Engineer: The target is a bacterial DUF1428 domain-containing protein.

Target sequence: MVIVDITVVPVSTERKAAYLDFSKRMAEVYRDHGAISVVDYWQSSDAADQGDFHADGASYESGELKSIAELAGTNAEESVVVTVTTWPSREARDRGTAAVTSDPRVLETLDEDPVFDGGRVIGDSFEIAMSVQQEE

Starting nanobody: QLQLVESGGGLVQAGGSMRLSCAASGFALILAMGWHRQAPGKQRELVAKIVDDDTGYDDSVKGRFTISRDNTKNTVYLQMNSLKVEDTAVYYCAALAFSSPPIATYWGQGTQVTVSS

Predicted complex (target, then binder):
């Protein structure tokens, strides 16, 4: 059973390049230890109209609709980053994540100026329940 | 809920000693811990780190500073001897900890160390 880890974290918008550099290096470590893929989704720079995600014809009060920014706790200088890590099985995920914790490339990041606060990460593991993809 | 709390900073005379402590709470697994410092007008730099039993030090503090840990309390210590005026800085505890991917570094609010001549 494929396992997908999804995490949500606030990142300073001005530090996007530094974050992506860090994330690419860590993604390589995860891939080396058995992850199928690692994908970062950076919150779109266009303001989301929360009405786009709700029924037509409904009216909403200011602040009534929840946004992903509110759930993540971002401020005006931050963006939400969603990371999706795909594993071929729970067993592969458990072995891979354990191996990542002892990889020198991960341990070396302690020397770096952090690009995000680990204490603000929200995440969980998921199974694929339904998937429809366009052929070709 | 996840916290790193530094203590032990303050004012000390050159040539003196001081011990910093950092207590970590709320972490399921900590991979490595260390200390960074930032002096006025300078960039933040790693001072000392500990991974299991392996320690590492910046050259400017080697032989004068010792990092150690108490695994039963998730606490790391920085013993600073033969302090010099150039050691004056804010000292930050840092922890590299496992959460769900991605792995992240956590740090505390910092503690001021001032070395007077």
């Amino acid at each position: 059973m494929v396992i997908v880890d999804i995490t949500v974290v606030p990142v300073s918008t001005e530090r996007k390049a530094a974050y992506l550099d860090f994330s690419k290096r860590m993604a390589e470590v995860y891939r080396d230890h058995g992850a199928i893929s690692v994908v970062d989704y950076w919150q779109s720079s266009d303001a989301a109209d929360q009405g786009d995600f709700h029924a037509d014809g409904a009216s909403y009060e200011s602040g009534e609709l929840k946004s992903i920014a509110e759930l993540a706790g971002t401020n005006a200088e931050e963006s939400v980053v969603v990371t999706v890590t795909t594993w071929p099985s729970r067993e592969a995920r458990d072995r891979g994540t354990a191996a990542v914790t002892s990889d020198p490339r991960v341990l070396e990041t302690l020397d770096e100026d952090p690009v995000f606060d680990g204490g603000r990460v929200i995440g969980d593991s998921f199974e694929i329940a339904m998937s429809v993809q366009q052929e070709e | 809920q996840l916290q790193l709390v530094e203590s032990g900073g303050g004012l000390v005379q050159a040539g003196g000693s001081m011990r910093l402590s950092c207590a970590a709470s709320g972490f399921a697994l900590i991979l490595a811990m260390g200390w960074h410092r930032q002096a006025p007008g300078k960039q933040r730099e790693l001072v000392a780190k500990i991974v299991d039993d392996d320690t590492g030090y910046d050259d400017s503090v080697k032989g004068r500073f010792t990092i150690s840990r108490d695994n039963t309390k998730n606490t790391v210590y920085l013993q600073m001897n033969s302090l010099k005026v150039e050691d004056t800085a804010v000292y930050y505890c840092a922890a590299l900890a496992f959460s769900s991917p991605p792995i992240a570094t956590y740090w505390g609010q910092g503690t001021q160390v001032t070395v007077s001549s």

Analyst: Every structure and binding outcome we discuss is computed, not measured.

Engineer: What do S100N and P101V do in the binder's CDR3?

Analyst: They are predicted to boost binding. S100 has no stable partner, whereas N100 hydrogen-bonds through its backbone to target R93. Valine gives up proline's backbone bond to target T7 and contact with Y30, but rests against T7, V121 and G123. Either mutation could be responsible, and both enter the parent sequence.

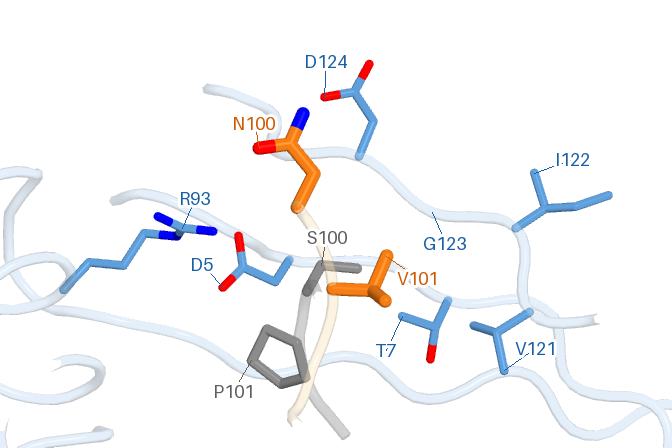
S100N and P101V near target T7, R93, V121 and G123, with old side chains gray, new ones orange and target residues blue. Dashes in these pictures mark polar contacts in a single prediction; a bond that most other predictions lack is treated as absent in the text.

Engineer: What about M33F in CDR1 with V101W?

Analyst: Computed binding goes down, so the parent sequence stays. Binder M33 only grazes target L110, while V101 already lies against the target. The variant cannot be placed reliably, perhaps because one or both aromatic side chains lack room.

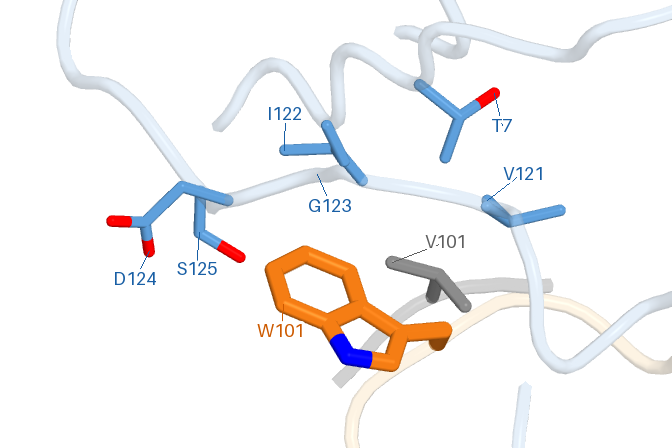
V101W beside target T7, V121 and G123.

Engineer: And L31V in CDR1 with V101T?

Analyst: The pair is predicted to be tolerated, without gain, and is not kept. The shorter valine at 31 still reaches target L107 but loses T101. Threonine, more polar than the valine it replaces, only skims target V121 and G123. Contacts with target T97 and V100 also disappear, so the contacts don't explain the even result.

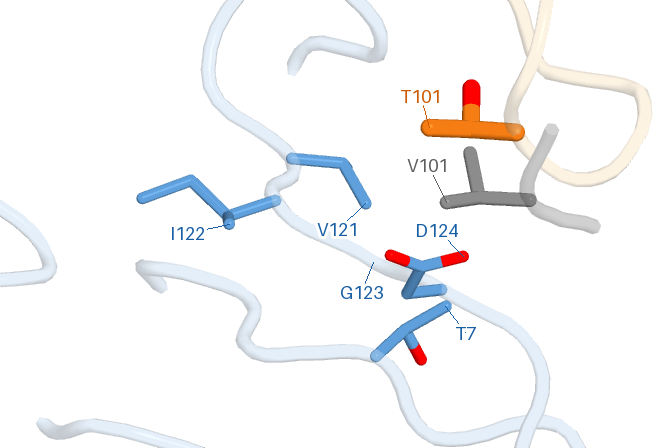
V101T with target T7, V121 and G123.

Engineer: How do L31I, F98M and N100G fare?

Analyst: Predicted affinity is about the same, and the parent sequence stands. Isoleucine keeps target T101 but loses L107, while flexible methionine at CDR3 position 98 reaches target T101 as well as T97. Glycine drops the backbone bond to target R93. Gains and losses may cancel.

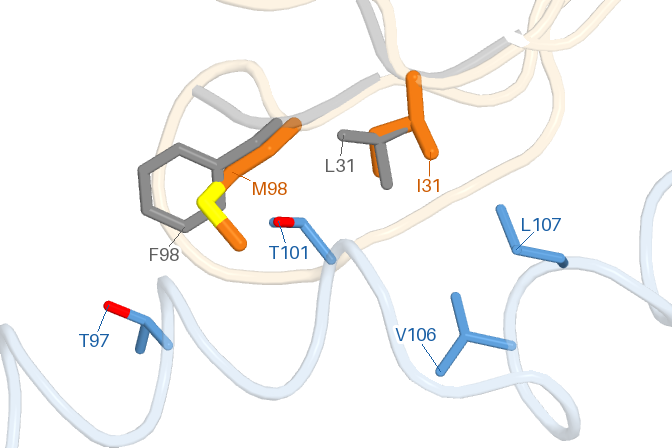
F98M and L31I near target T97, T101 and L107.

Engineer: Suppose we combine A32G in CDR1 with F98L and Y106N in CDR3.

Analyst: Computed binding goes up, and this variant becomes the parent sequence. Position 32 still brushes target L110, and 98 still meets T97. Asparagine keeps tyrosine's contacts with target G118 and G119 and adds a hydrogen bond to the G119 backbone, while binder W107 gains a backbone bond to target D117. A compact polar group plausibly suits the backbone that glycines leave exposed, though Y106N is not tested alone.

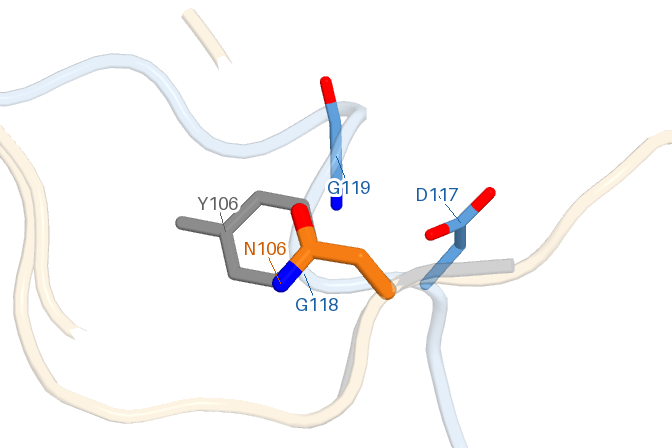
Y106N beside target D117, G118 and G119.

Engineer: What happens with L31T plus K49S in CDR2?

Analyst: Predicted affinity is far lower, so neither is kept. In the parent sequence, L31 lies against target T101 and L107, and K49 forms a salt bridge with target D111. The variant has no dependable placement. Losing hydrophobic cover, the charge pairing or both is a likely cause.

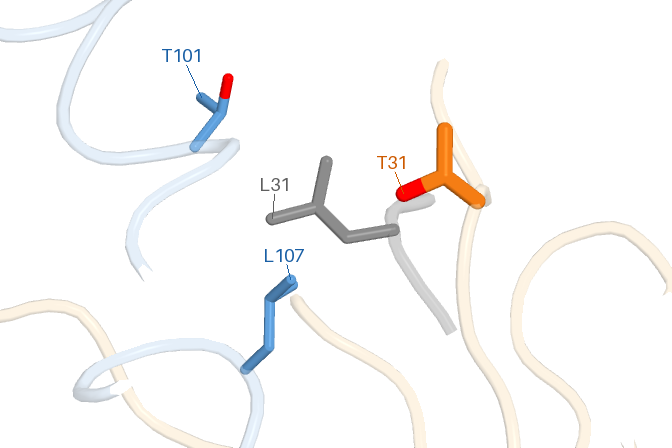
L31T laid onto the parent's pose, near target T101 and L107.

Engineer: And two acidic residues in CDR3, L98D and I103E?

Analyst: They are predicted to be severely damaging and are dropped. Binder L98 touches target T97, and I103 nestles against target V100, T101 and V106. No convincing complex emerges, plausibly because burying carboxylates against this largely nonpolar helical surface is costly.

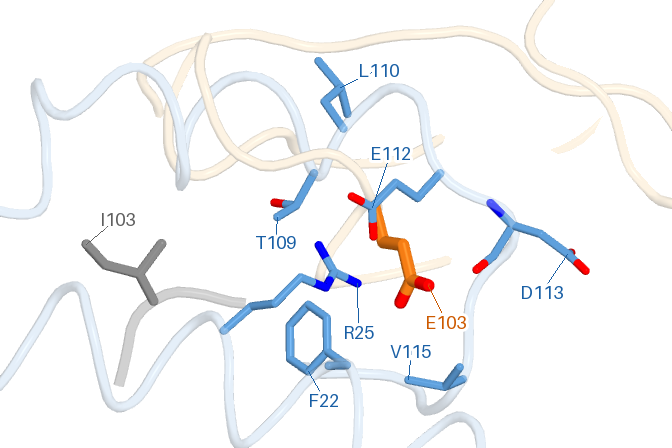
I103E laid onto the parent's pose, with target residues including F22, R25, L110 and E112.

Engineer: What about L98T with N100H?

Analyst: This variant is predicted to diminish binding and is set aside. Position 98 shifts from target T97 to T101, and histidine meets target V121 where asparagine only grazed G123. Elsewhere, binder N106 loses its packing against target G119, and W107 its backbone bond to target D117. Those losses may outweigh the new contacts.

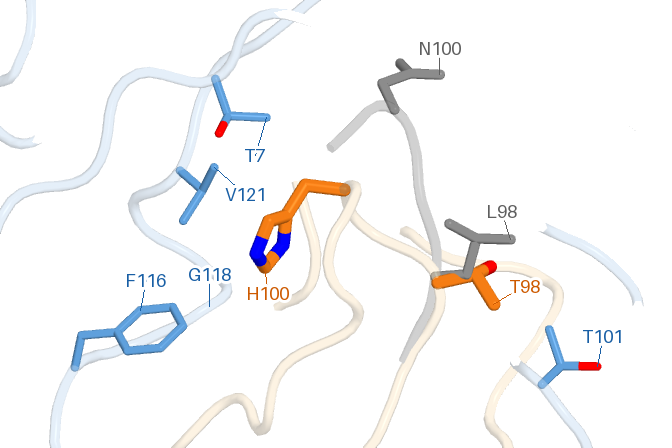
N100H and L98T near target T101 and V121, with the old binder laid onto the new pose.

Engineer: How about G32Y with A94F and L96W in CDR3?

Analyst: Computed binding goes down sharply, leaving the parent sequence in place. Binder G32 and A94 sit just within reach of target L110, and L96 fits against target V106 and L107. The variant's position is uncertain, but three bulky aromatics could crowd this helical stretch.

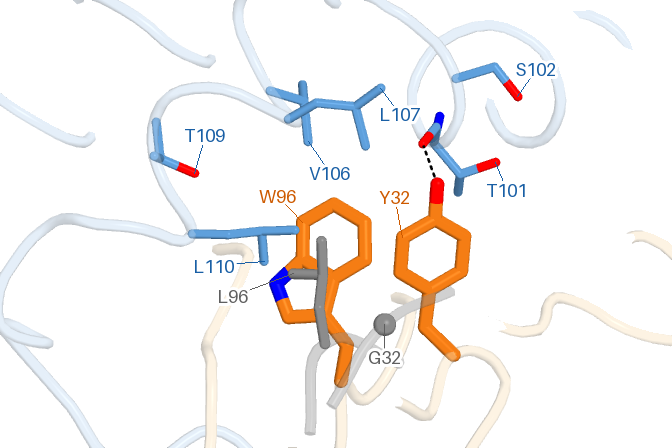
L96W and G32Y beside target V106, L107 and L110.

Engineer: And G32F with I103M?

Analyst: That pair is predicted to be very harmful and is discarded. With no trustworthy complex, I can only infer that a ring at 32 crowds target L110, or that methionine fits target V100, T101 and V106 less well than branched isoleucine.

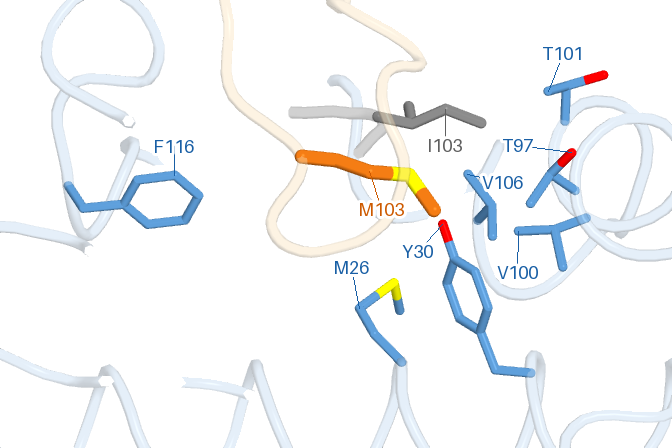
I103M among target Y30, V100, T101 and V106.

Engineer: What do A94I and N106S give?

Analyst: They are predicted to be harmless but bring no gain, so they are not carried forward. Isoleucine makes fuller contact with target L110 than alanine does. Serine preserves the hydrogen bond to the target G119 backbone but loses asparagine's packing. That fits the idea that a small hydrogen-bond donor suits position 106.

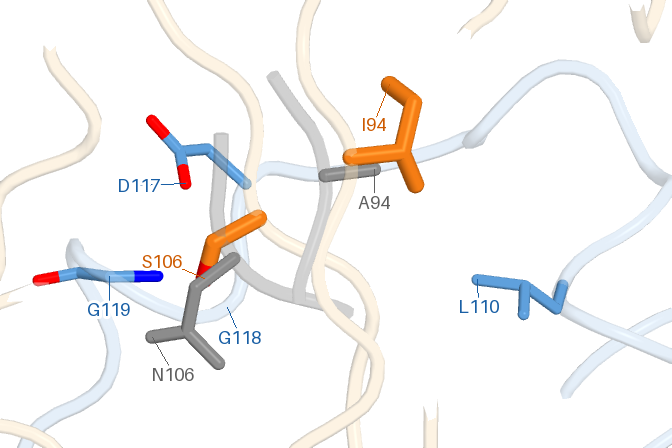
N106S and A94I with target L110, G118 and G119.

Engineer: What about V51I in CDR2 with P102R in CDR3?

Analyst: Predicted affinity is much higher, and both join the parent sequence. Proline touches only target T7. Arginine hydrogen-bonds to target T7, Y19 and T83 and lies against T7, F116 and V121. Its long hydrocarbon stem suits nonpolar neighbours, and its tip can donate to hydroxyl groups. Position 51 merely trades a faint contact with target L110 for one with L107, so arginine is the likelier contributor, though no variant isolates it. Binder H36, R44 and L96 also gain contacts with target P114, D113 and L110, respectively.

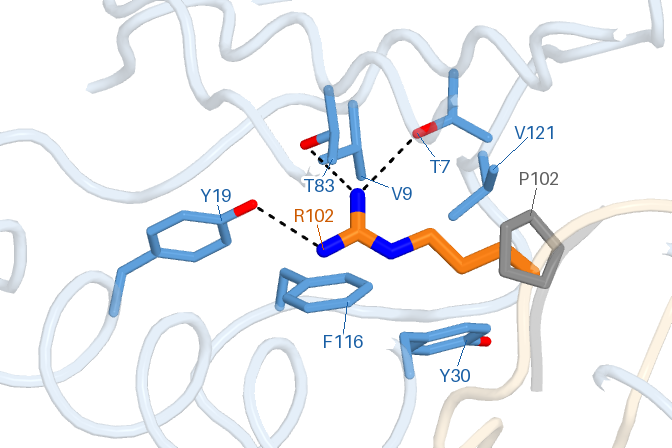
P102R among target T7, Y19, T83, F116 and V121.

Engineer: How do L29S and G34P in CDR1 fare with L96G?

Analyst: They are predicted to diminish binding greatly and are not kept. Binder L29 and G34 hardly meet the target, but L96 covers target V106, L107 and L110. No reliable arrangement emerges. Glycine would remove that cover, and proline might distort the nanobody's backbone.

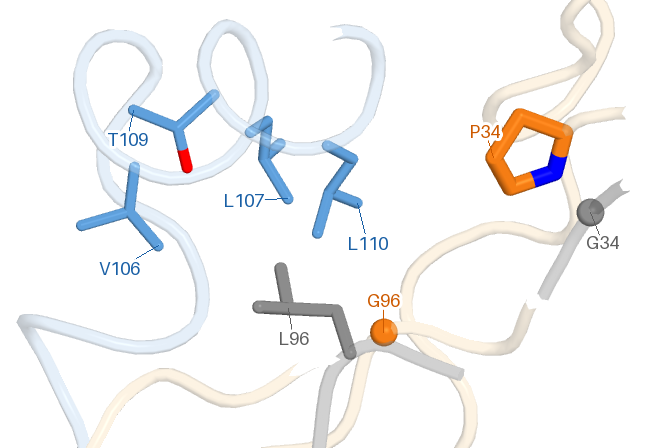
L96G and G34P near target V106, L107 and L110.

Engineer: And L31R with T105S in CDR3?

Analyst: Computed binding goes down steeply, so the parent sequence holds. Arginine leaves leucine's partner, target T101, and hydrogen-bonds to S102. Serine retains the backbone bond to target G118 but loses P114, perhaps for want of threonine's methyl group. Binder H36 and R44 also lose contacts with target P114 and D113. The new hydrogen bond apparently cannot compensate.

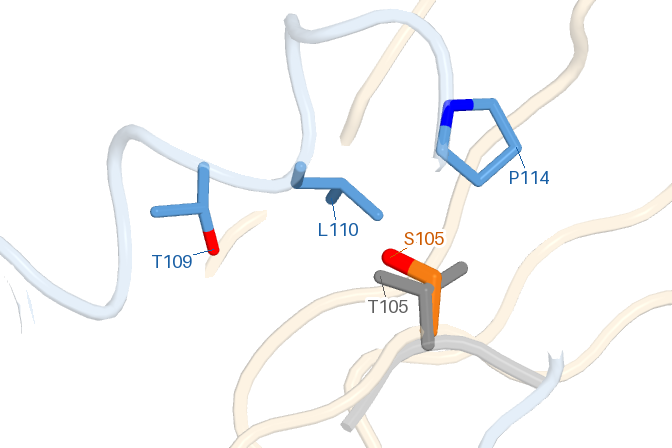
T105S beside target T109, L110 and P114.

Engineer: What do A94M, L98S and R102L do?

Analyst: Together they are predicted to be highly damaging and are rejected. Methionine reaches target P114, and position 98 remains marginal. Leucine keeps arginine's packing against target T7, F116 and V121 but cannot make the hydrogen bonds to T7, Y19 and T83. That suggests the polar tip matters, although binder H36 and L96 also lose contacts, and the three mutations are not separated.

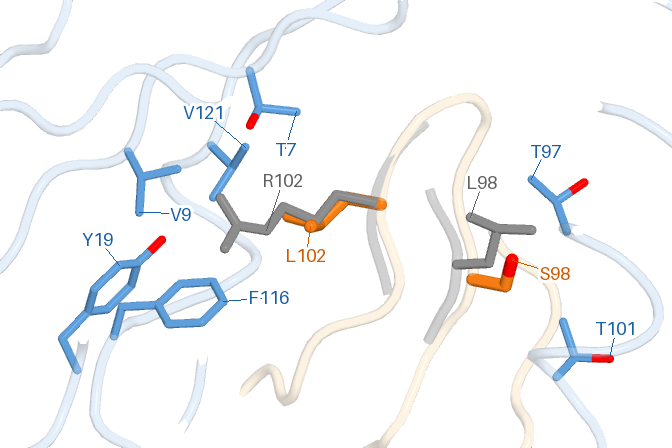
R102L and L98S with target T7, Y19, T101, F116 and V121.

Engineer: Which design is best overall?

Analyst: The one carrying A32G, V51I, F98L, S100N, P101V, P102R and Y106N. Its predicted affinity is far higher than the starting nanobody's, and its interface is modelled with confidence.

Final sequence: QLQLVESGGGLVQAGGSMRLSCAASGFALILGMGWHRQAPGKQRELVAKIIDDDTGYDDSVKGRFTISRDNTKNTVYLQMNSLKVEDTAVYYCAALALSNVRIATNWGQGTQVTVSS

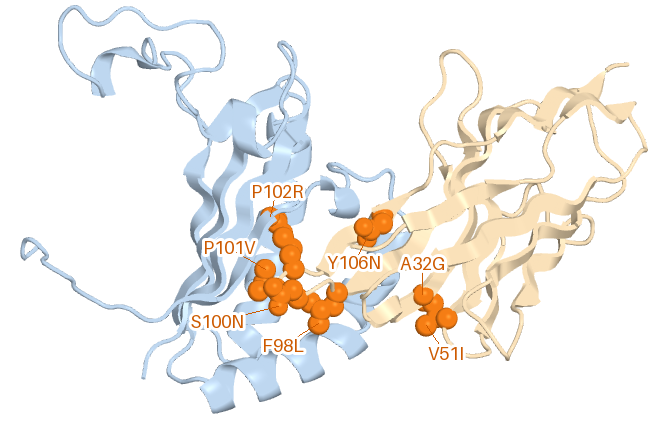
The final complex, with the target pale blue, the binder pale orange and side chains that differ from the start as orange spheres.

Engineer: What does this target want from a binder?

Analyst: The predictions favor a CDR3 that combines hydrophobic fit with well-placed hydrogen bonds. Arginine at 102 reaches the hydroxyl-bearing target residues T7, Y19 and T83. Leucine at 96 and isoleucine at 103 cover the target's helical surface from V100 to L110, with an aliphatic residue at CDR1 position 31 alongside. A valine-sized side chain suits 101, threonine at 105 meets target P114, and asparagine or serine at 106 bonds to the target G119 backbone. Beyond CDR3, binder K49 pairs with target D111, while framework H36, R44, L46 and W107 line the target stretch from L110 to D117.

Because mutations come in groups, the cautions are inferences. The predictions favor avoiding aromatics at 32, acidic residues at 98 and 103, and very large or very small replacements for L96. They also argue against polar residues at 31, losing the charge at 49, and a purely hydrophobic side chain at 102.